Designing a minibinder for RPABC3

The starting design is a 63-residue minibinder that lays a strand along the edge of a target sheet, with a helix and a long loop making contacts on either side. Its target is RPABC3 from Lotharella, a subunit shared by RNA polymerases I, II and III.

Target sequence: MDNNLIYRDLFKVIGKDFDGKKYEKTSRILMQSFFNDVELWLDIHSYYFPITFSDMIIFGINIISDSNLTNVYNFVDKEFNNFKYLMSGVIFSIQTVKITNIKKKIIHASFGGLLMKLILPYNSTKLFGIGMHILISISKI

Starting binder: MKLTKKQLKKVIELGFDKYGVAIIIIKPNDDGTFNPVVIPKDNPKEPTEEQADKLLEKVLKED

Predicted structure:
Amino acid sequence: MDNNLIYRDLFKVIGKDFDGKKYEKTSRILMQSFFNDVELWLDIHSYYFPITFSDMIIFGINIISDSNLTNVYNFVDKEFNNFKYLMSGVIFSIQTVKITNIKKKIIHASFGGLLMKLILPYNSTKLFGIGMHILISISKI
Amino acid sequence: MKLTKKQLKKVIELGFDKYGVAIIIIKPNDDGTFNPVVIPKDNPKEPTEEQADKLLEKVLKED
Repeated sequence: MDNNLIYRDLFKVIGKDFDGKKYEKTSRILMQSFFNDVELWLDIHSYYFPITFSDMIIFGINIISDSNLTNVYNFVDKEFNNFKYLMSGVIFSIQTVKITNIKKKIIHASFGGLLMKLILPYNSTKLFGIGMHILISISKI
Repeated sequence: MKLTKKQLKKVIELGFDKYGVAIIIIKPNDDGTFNPVVIPKDNPKEPTEEQADKLLEKVLKED
């Protein structure tokens, strides 16, 4: 399981639908890592998975490869005791930017049109690749 | 619909791969069962509850 895990962090929800709500059943959530200089924007199906300001969540990203699609259920099996949200998608963009003289990576993924934007320090050792199939997981604490 | 752990594993294993599931939302119950919701990938933003329920039933009926 750990060889497929490429990112895991604890986030606090700090914003929801800042630009208004385009779809009734989905929300765009802004989250800030407790431990790292990482910002996460994520579209979620909030109708079935209620999420509000100041919620704390465990966020994970696993690789799904063509030869390893069957490992998805093993990842989830370990954490069945918590309310969970699972979503599969593809990384379609990785950019390097400079914000106030600090280099950052911006990673975008799409989950059938629901979007992720993950902004993290450039020196992160995590291996993200364009075209990578991923499973994200969210657990509320 | 309440599912056992074995049924939930089936939904996870088959849903993403074979049945066009984009999202699985899993609510555990106090008795060790689960109430999952599955969302289709062709309309993840505005599925009806009826579409979601039919997809879950379809995945569960697969041998």

Binder Ala22, Ile24 and Ile26 form backbone hydrogen bonds with target Ser88, Leu86 and Lys84. The binder's first helix reaches target Tyr73, Phe80 and Leu86, while its loop lies near target Tyr23 and Gly112 to Leu114.

Every structure here is computed, and every verdict on binding is a prediction from a modelled interface, not a measurement. Each trial makes several swaps in the parent, the best design up to that point.

Is complex formation favoured or disfavoured by Glu13Lys + Lys27Leu + Phe34Met + Ile39Asn? Strongly disfavoured, the prediction says. In the parent, binder Lys27 rests on target Phe83, Phe34 on target Phe80, and Ile39 on target His45 and Tyr48. The variant finds no reliable placement. Polar asparagine may suit those rings poorly, but no single swap can be blamed.

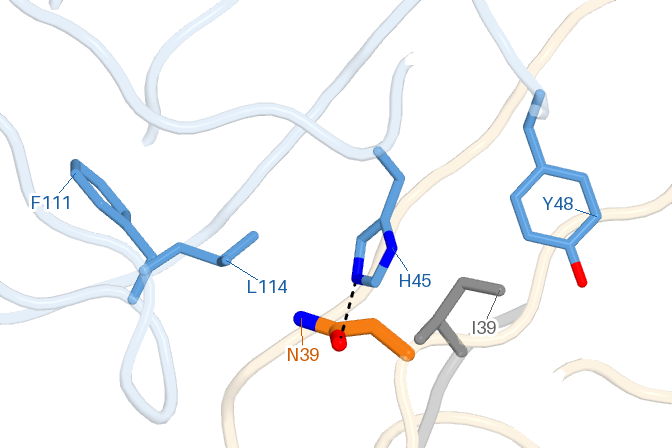
Ile39Asn beside target His45, Tyr48, Phe111 and Leu114, with the old side chain gray, the new one orange and target residues blue. Each close-up shows one of several predicted models, with close polar atoms joined by dashes; the description keeps to bonds found in a majority of the models.

Does Ile25Leu + Lys41Gln + Ala52Met do anything to binding? Yes, it is predicted to weaken it greatly, and the model cannot settle on a pose. Only Ile25 had steady contacts, nestling among target Tyr48, Phe49, Phe83 and Tyr85. Leucine branches differently and favours strands less, so it is a plausible suspect.

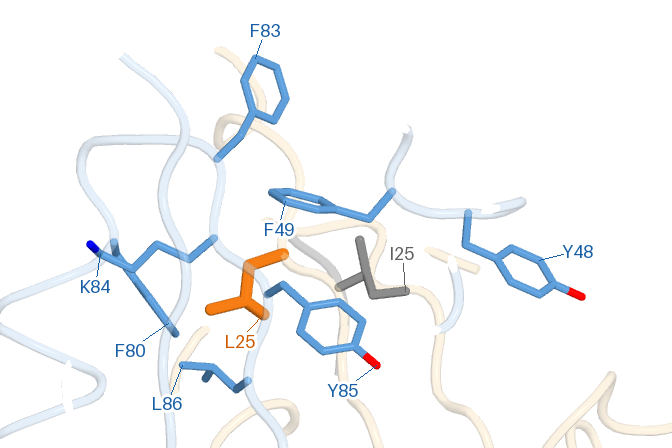
Ile25Leu among target Tyr48, Phe49, Phe80 and Phe83 to Leu86.

What is the impact of Glu13Phe + Phe16Ala + Ile39Val + Glu49Tyr? Most likely very negative for predicted binding. Binder Phe16 covered target Leu86, Ser88 and Leu135, whereas alanine only grazes the surface, and Val39 loses target Tyr48. The new Phe13 reaches target Ser65, Asp66 and Leu69, and Tyr49 trades a hydrogen bond to target Tyr47 for contact with Tyr48. The pose shifts, and the added rings apparently cannot compensate.

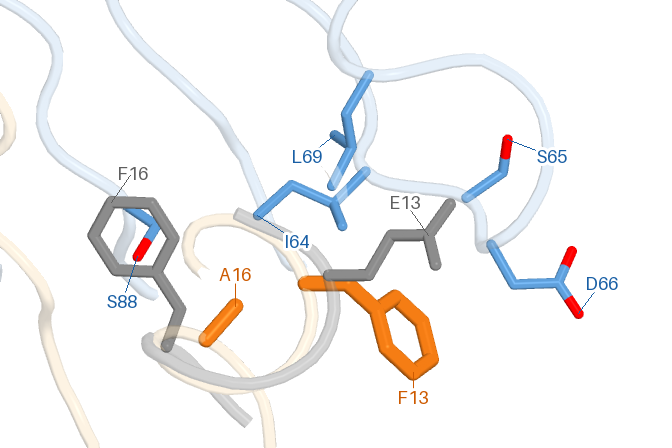
Phe16Ala and Glu13Phe near target Ile64, Ser65, Asp66, Leu69 and Ser88, with the old binder laid onto the new pose.

How does Leu8Phe + Ile24Val + Lys27Arg + Pro28Ser change binding? It erodes predicted binding. Binder Phe8 gains target Tyr73 and Val76, Arg27 and Ser28 engage target Asn82, and Val24 keeps the strand pairing. These contacts do not explain the decline.

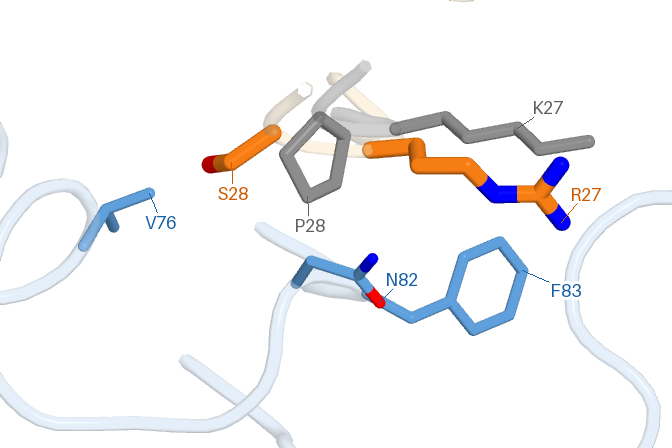
Pro28Ser and Lys27Arg near target Val76, Asn82 and Phe83, with the old binder laid onto the new pose.

Does Ile39Val + Glu46Lys bring stronger binding than the parent's? No, modelled binding weakens. The shorter Val39 again loses target Tyr48 and only brushes His45. Binder Lys46 and its neighbour Lys45 both lose hold of target Tyr23, so either swap could be responsible.

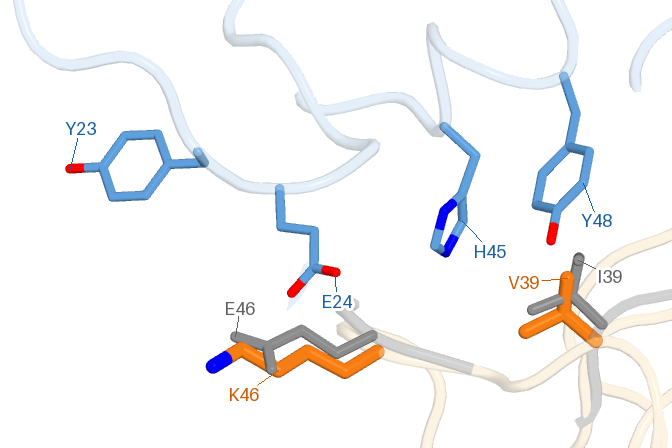
Ile39Val and Glu46Lys with target Tyr23, Glu24, His45 and Tyr48.

Suppose Lys9Glu + Ala22Ser were introduced: what would happen? Binding is expected to improve, and both swaps carry forward. Binder Lys9 had no steady contact, but Glu9 hydrogen-bonds to target Tyr73, whose hydroxyl suits a carboxylate. Ser22 keeps the backbone bond to target Ser88. The gain comes despite losing the salt bridge from binder Lys5 to target Asp77.

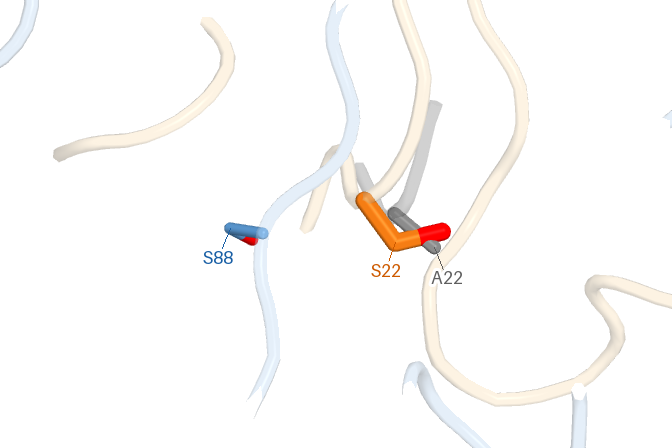
Ala22Ser next to target Ser88.

Does Phe34Ile + Pro44Trp favour or disfavour the complex? It heavily disfavours it in the model. Trp44 adds a hydrogen bond to the backbone of target Gly112, but Ile34 no longer reaches target Phe80. Binder Ile12 and Ile26 lose that ring too, suggesting that Phe34 helps organise a hydrophobic cluster.

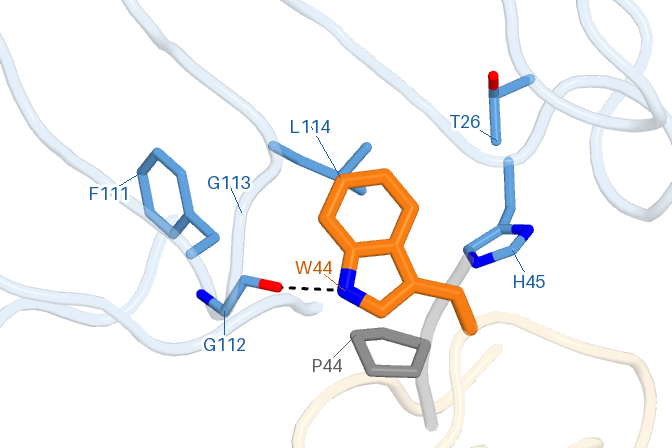
Pro44Trp beside target Thr26, His45 and Phe111 to Leu114.

Does Lys27Glu + Pro44Ile + Ala52Met affect binding at all? Yes, it strengthens predicted binding, and this becomes the parent. Ile44 keeps proline's contacts with target Gly112 and Leu114 and adds a backbone hydrogen bond to target His45, perhaps helped by the amide hydrogen that proline lacks. Met52 reaches target Tyr48, which alanine did not, while Glu27 stays against target Phe83. Some contacts lapse, including binder Glu49's bond to target Tyr47.

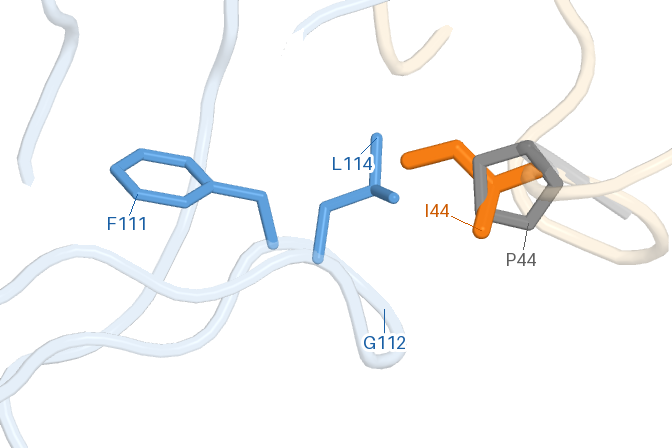
Pro44Ile with target Phe111, Gly112 and Leu114.

How would you describe the effect of Glu27Leu + Ile44Met + Pro47Thr + Met52Leu? Sharply negative, by prediction. Leu27 keeps target Phe83, but Met44 loses target Gly112 and the bond to His45. Thr47 comes away from target His45, and Leu52 from Tyr48. The loop seems to loosen, possibly for want of Pro47's rigidity.

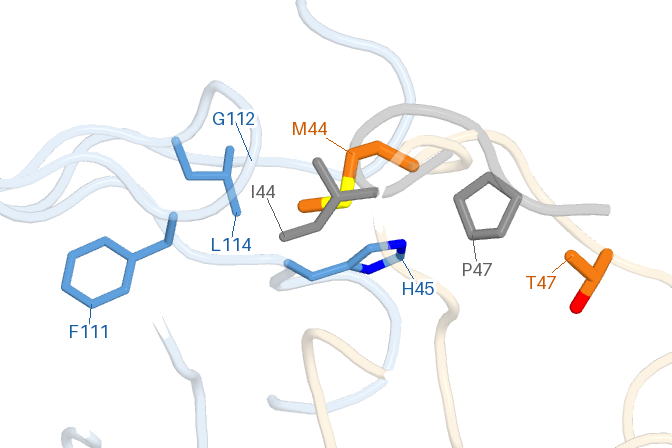
Ile44Met and Pro47Thr near target His45, Phe111, Gly112 and Leu114.

What does Ile12Leu + Phe34Trp + Glu46Arg + Met52Phe do to binding? It severely erodes modelled binding, leaving no dependable pose. The parent's Ile12 touched target Tyr73, Phe80 and Leu86, while Phe34, Glu46 and Met52 met target Phe80, Tyr23 and Tyr48 respectively. Bulkier replacements may crowd these sites, though that is only a guess.

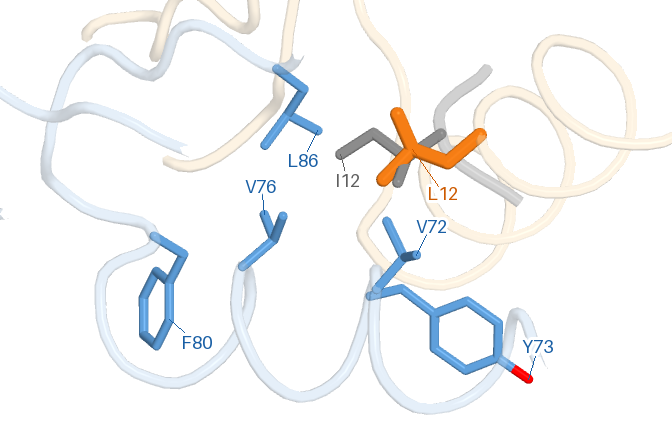
Ile12Leu among target Val72, Tyr73, Val76, Phe80 and Leu86.

Does Glu13Ile + Asp17Lys + Val37Thr + Lys45Tyr bind more strongly than the parent? Yes, stronger binding is predicted, and the whole set is kept. Ile13 gives target Tyr73 a nonpolar partner where glutamate only skimmed it. Binder Tyr45 spreads over target Tyr23, Gly113 and Leu114 and hydrogen-bonds to the Gly113 backbone, a sensible use of a flat ring with a polar tip. Lys17 and Thr37 keep target Leu69 and Tyr48 respectively, while binder Glu9 loses its bond to Tyr73. The credit is shared.

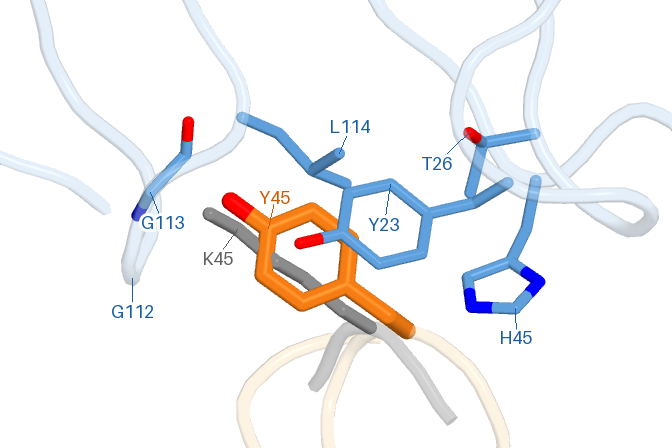
Lys45Tyr against target Tyr23, Thr26, His45 and Gly112 to Leu114.

What would happen with Ile23Phe + Tyr45Phe + Glu46Tyr? Computed binding would fall steeply. Phe23 trades target Met87 for Tyr48, Phe45 loses all steady contact, and Tyr46 moves to target Tyr47 and Tyr48. The pose shifts and binder Ser22 unpairs from target Ser88, perhaps because a ring at 23 is too large for the sheet's edge.

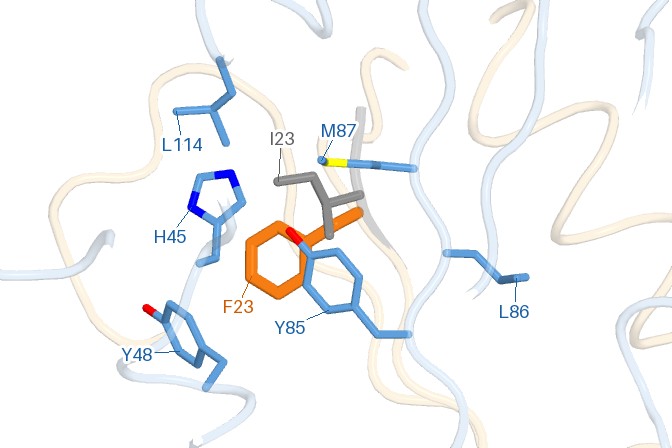
Ile23Phe with target His45, Tyr48, Tyr85 to Met87 and Leu114.

Is the complex favoured by Glu9Asp + Ile13Val + Phe16Glu + Pro28Glu? No, it is predicted to be strongly disfavoured. Glu16 hydrogen-bonds to target Ser88 but abandons Leu86, Met87 and Leu135, a greasy patch ill suited to a charge. Val13 slips from target Tyr73 to Leu69, Asp9 makes only glancing contacts, and Glu28 gains a backbone bond to target Asn82. The new bonds seem a poor exchange for the ring.

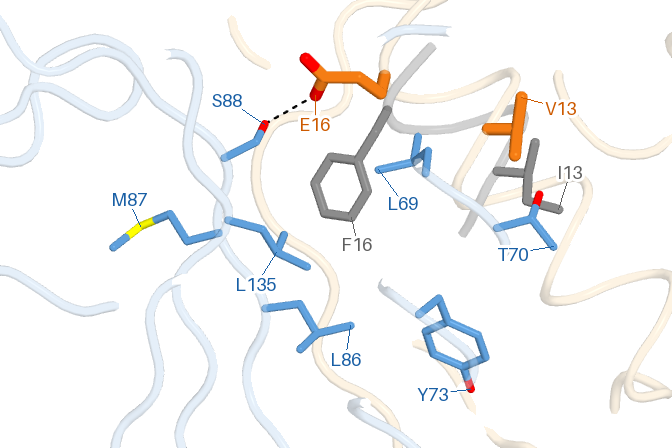
Phe16Glu and Ile13Val near target Leu69, Thr70, Tyr73, Leu86 to Ser88 and Leu135.

Does Glu46Leu + Met52Gln make any difference? Yes, it greatly weakens predicted binding. Glu46 hardly met the target, whereas Leu46 lies against target Lys25, His45, Tyr47 and Tyr48. However, binder Ile44 loses its contacts, and the polar Gln52 only grazes target Tyr48. The leucine may pull the loop out of place.

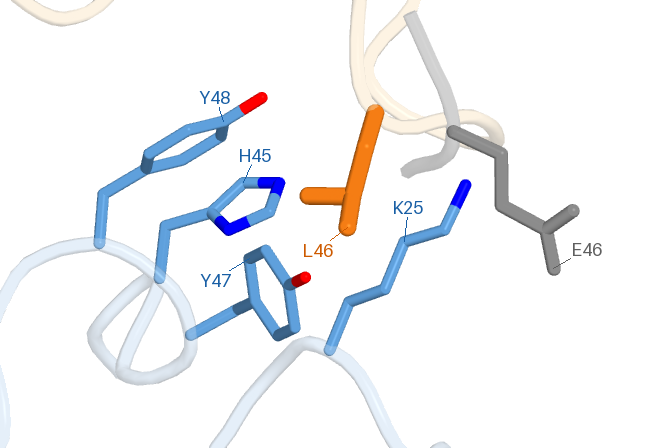
Glu46Leu near target Lys25, His45, Tyr47 and Tyr48, with the old binder laid onto the new pose.

What is the impact of Ile12Thr + Tyr45Arg + Glu46Leu? Very negative, in the prediction. The smaller, polar Thr12 scarcely reaches target Leu86. Arg45 keeps target Tyr23 and the bond to Gly113 but gives up Leu114, and this time Leu46 finds no steady partner. Lost nonpolar contact is a likely contributor.

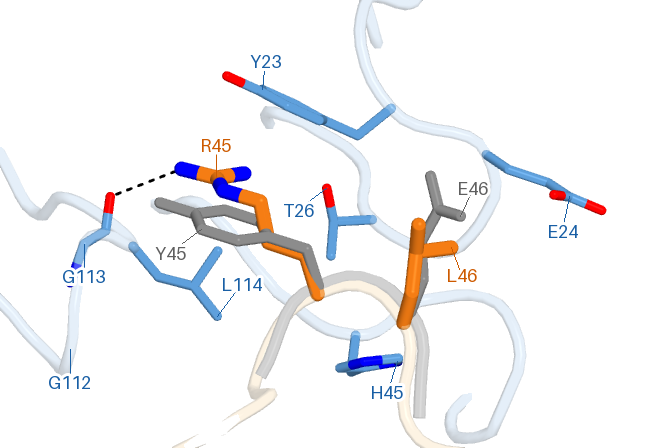
Tyr45Arg and Glu46Leu with target Tyr23, Glu24, Thr26, His45 and Gly112 to Leu114.

How does Ile12Met + Ile24Val + Glu49Asp alter binding? It lowers predicted binding. Met12 adds target Val72 and Val76, Val24 keeps its backbone bond, and Asp49 remains marginal. Binder Ile26 loses target Leu86, hinting at disturbed packing, but the contacts offer no clear explanation.

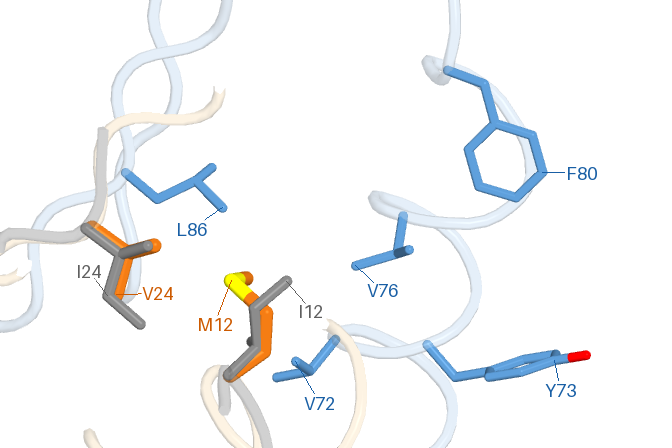
Ile12Met and Ile24Val near target Val72, Tyr73, Val76, Phe80 and Leu86.

Does Ile13Glu + Ile26Phe + Thr33Ser + Tyr45Lys give stronger binding? No, predicted binding about matches the parent's, so the parent stays. Glu13 hydrogen-bonds to target Tyr73 and the Leu69 backbone, Phe26 adds target Val76, and Ser33 stays off the interface. Lys45 covers the same target residues as tyrosine, without its hydrogen bond. Gains and losses may cancel, but neither Ile13 nor Tyr45 looks indispensable.

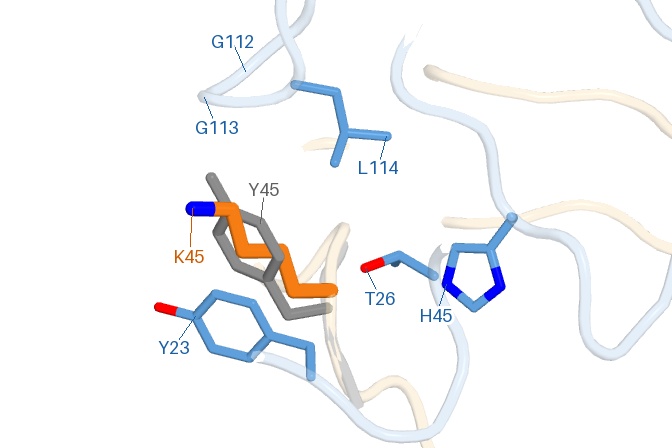
Tyr45Lys beside target Tyr23, Thr26, His45 and Gly112 to Leu114.

The best design overall carries Lys9Glu + Glu13Ile + Asp17Lys + Ala22Ser + Lys27Glu + Val37Thr + Pro44Ile + Lys45Tyr + Ala52Met. It is predicted to bind far better than the start, with a confidently modelled interface. Binder Lys5 again pairs with target Asp77, although Glu9 sits close to that like charge.

Final binder: MKLTKKQLEKVIILGFKKYGVSIIIIEPNDDGTFNPTVIPKDNIYEPTEEQMDKLLEKVLKED

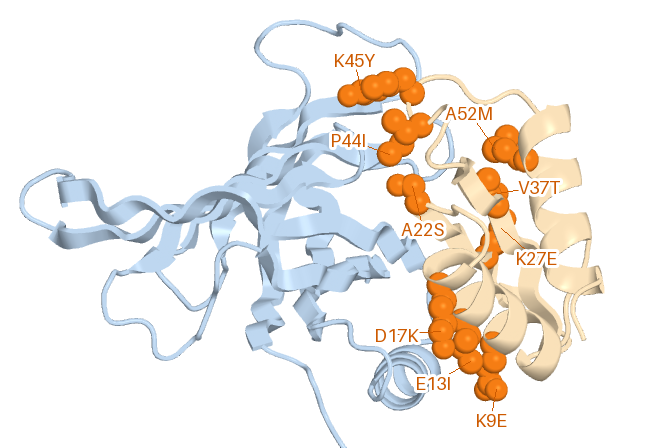
The final complex, with the target pale blue, the binder pale orange and side chains that differ from the start as orange spheres.

So what does this target want? The predictions favour a strand paired through binder positions 22, 24 and 26 with target Ser88, Leu86 and Lys84, with isoleucines at 23 and 25 against the aromatic surface around target Tyr85. They favour Ile12 and Phe16 over target Leu86, Phe34 against target Phe80, and Ile39 and Met52 at target Tyr48. In the binder's loop, they favour Ile44, Pro47 and a long side chain such as tyrosine or lysine at 45 that reaches from target Tyr23 to Leu114. Position 13 can meet target Tyr73 with either nonpolar contact or a hydrogen bond.

Since swaps were always combined, the cautions are inferences. The predictions argue against small or polar residues at 12, 16 and 39, extra bulk at 23, and replacing Phe34 or Glu46, despite the latter's slight contact. New contacts tend not to pay when the paired strand, the hydrophobic patches or the loop lose their hold.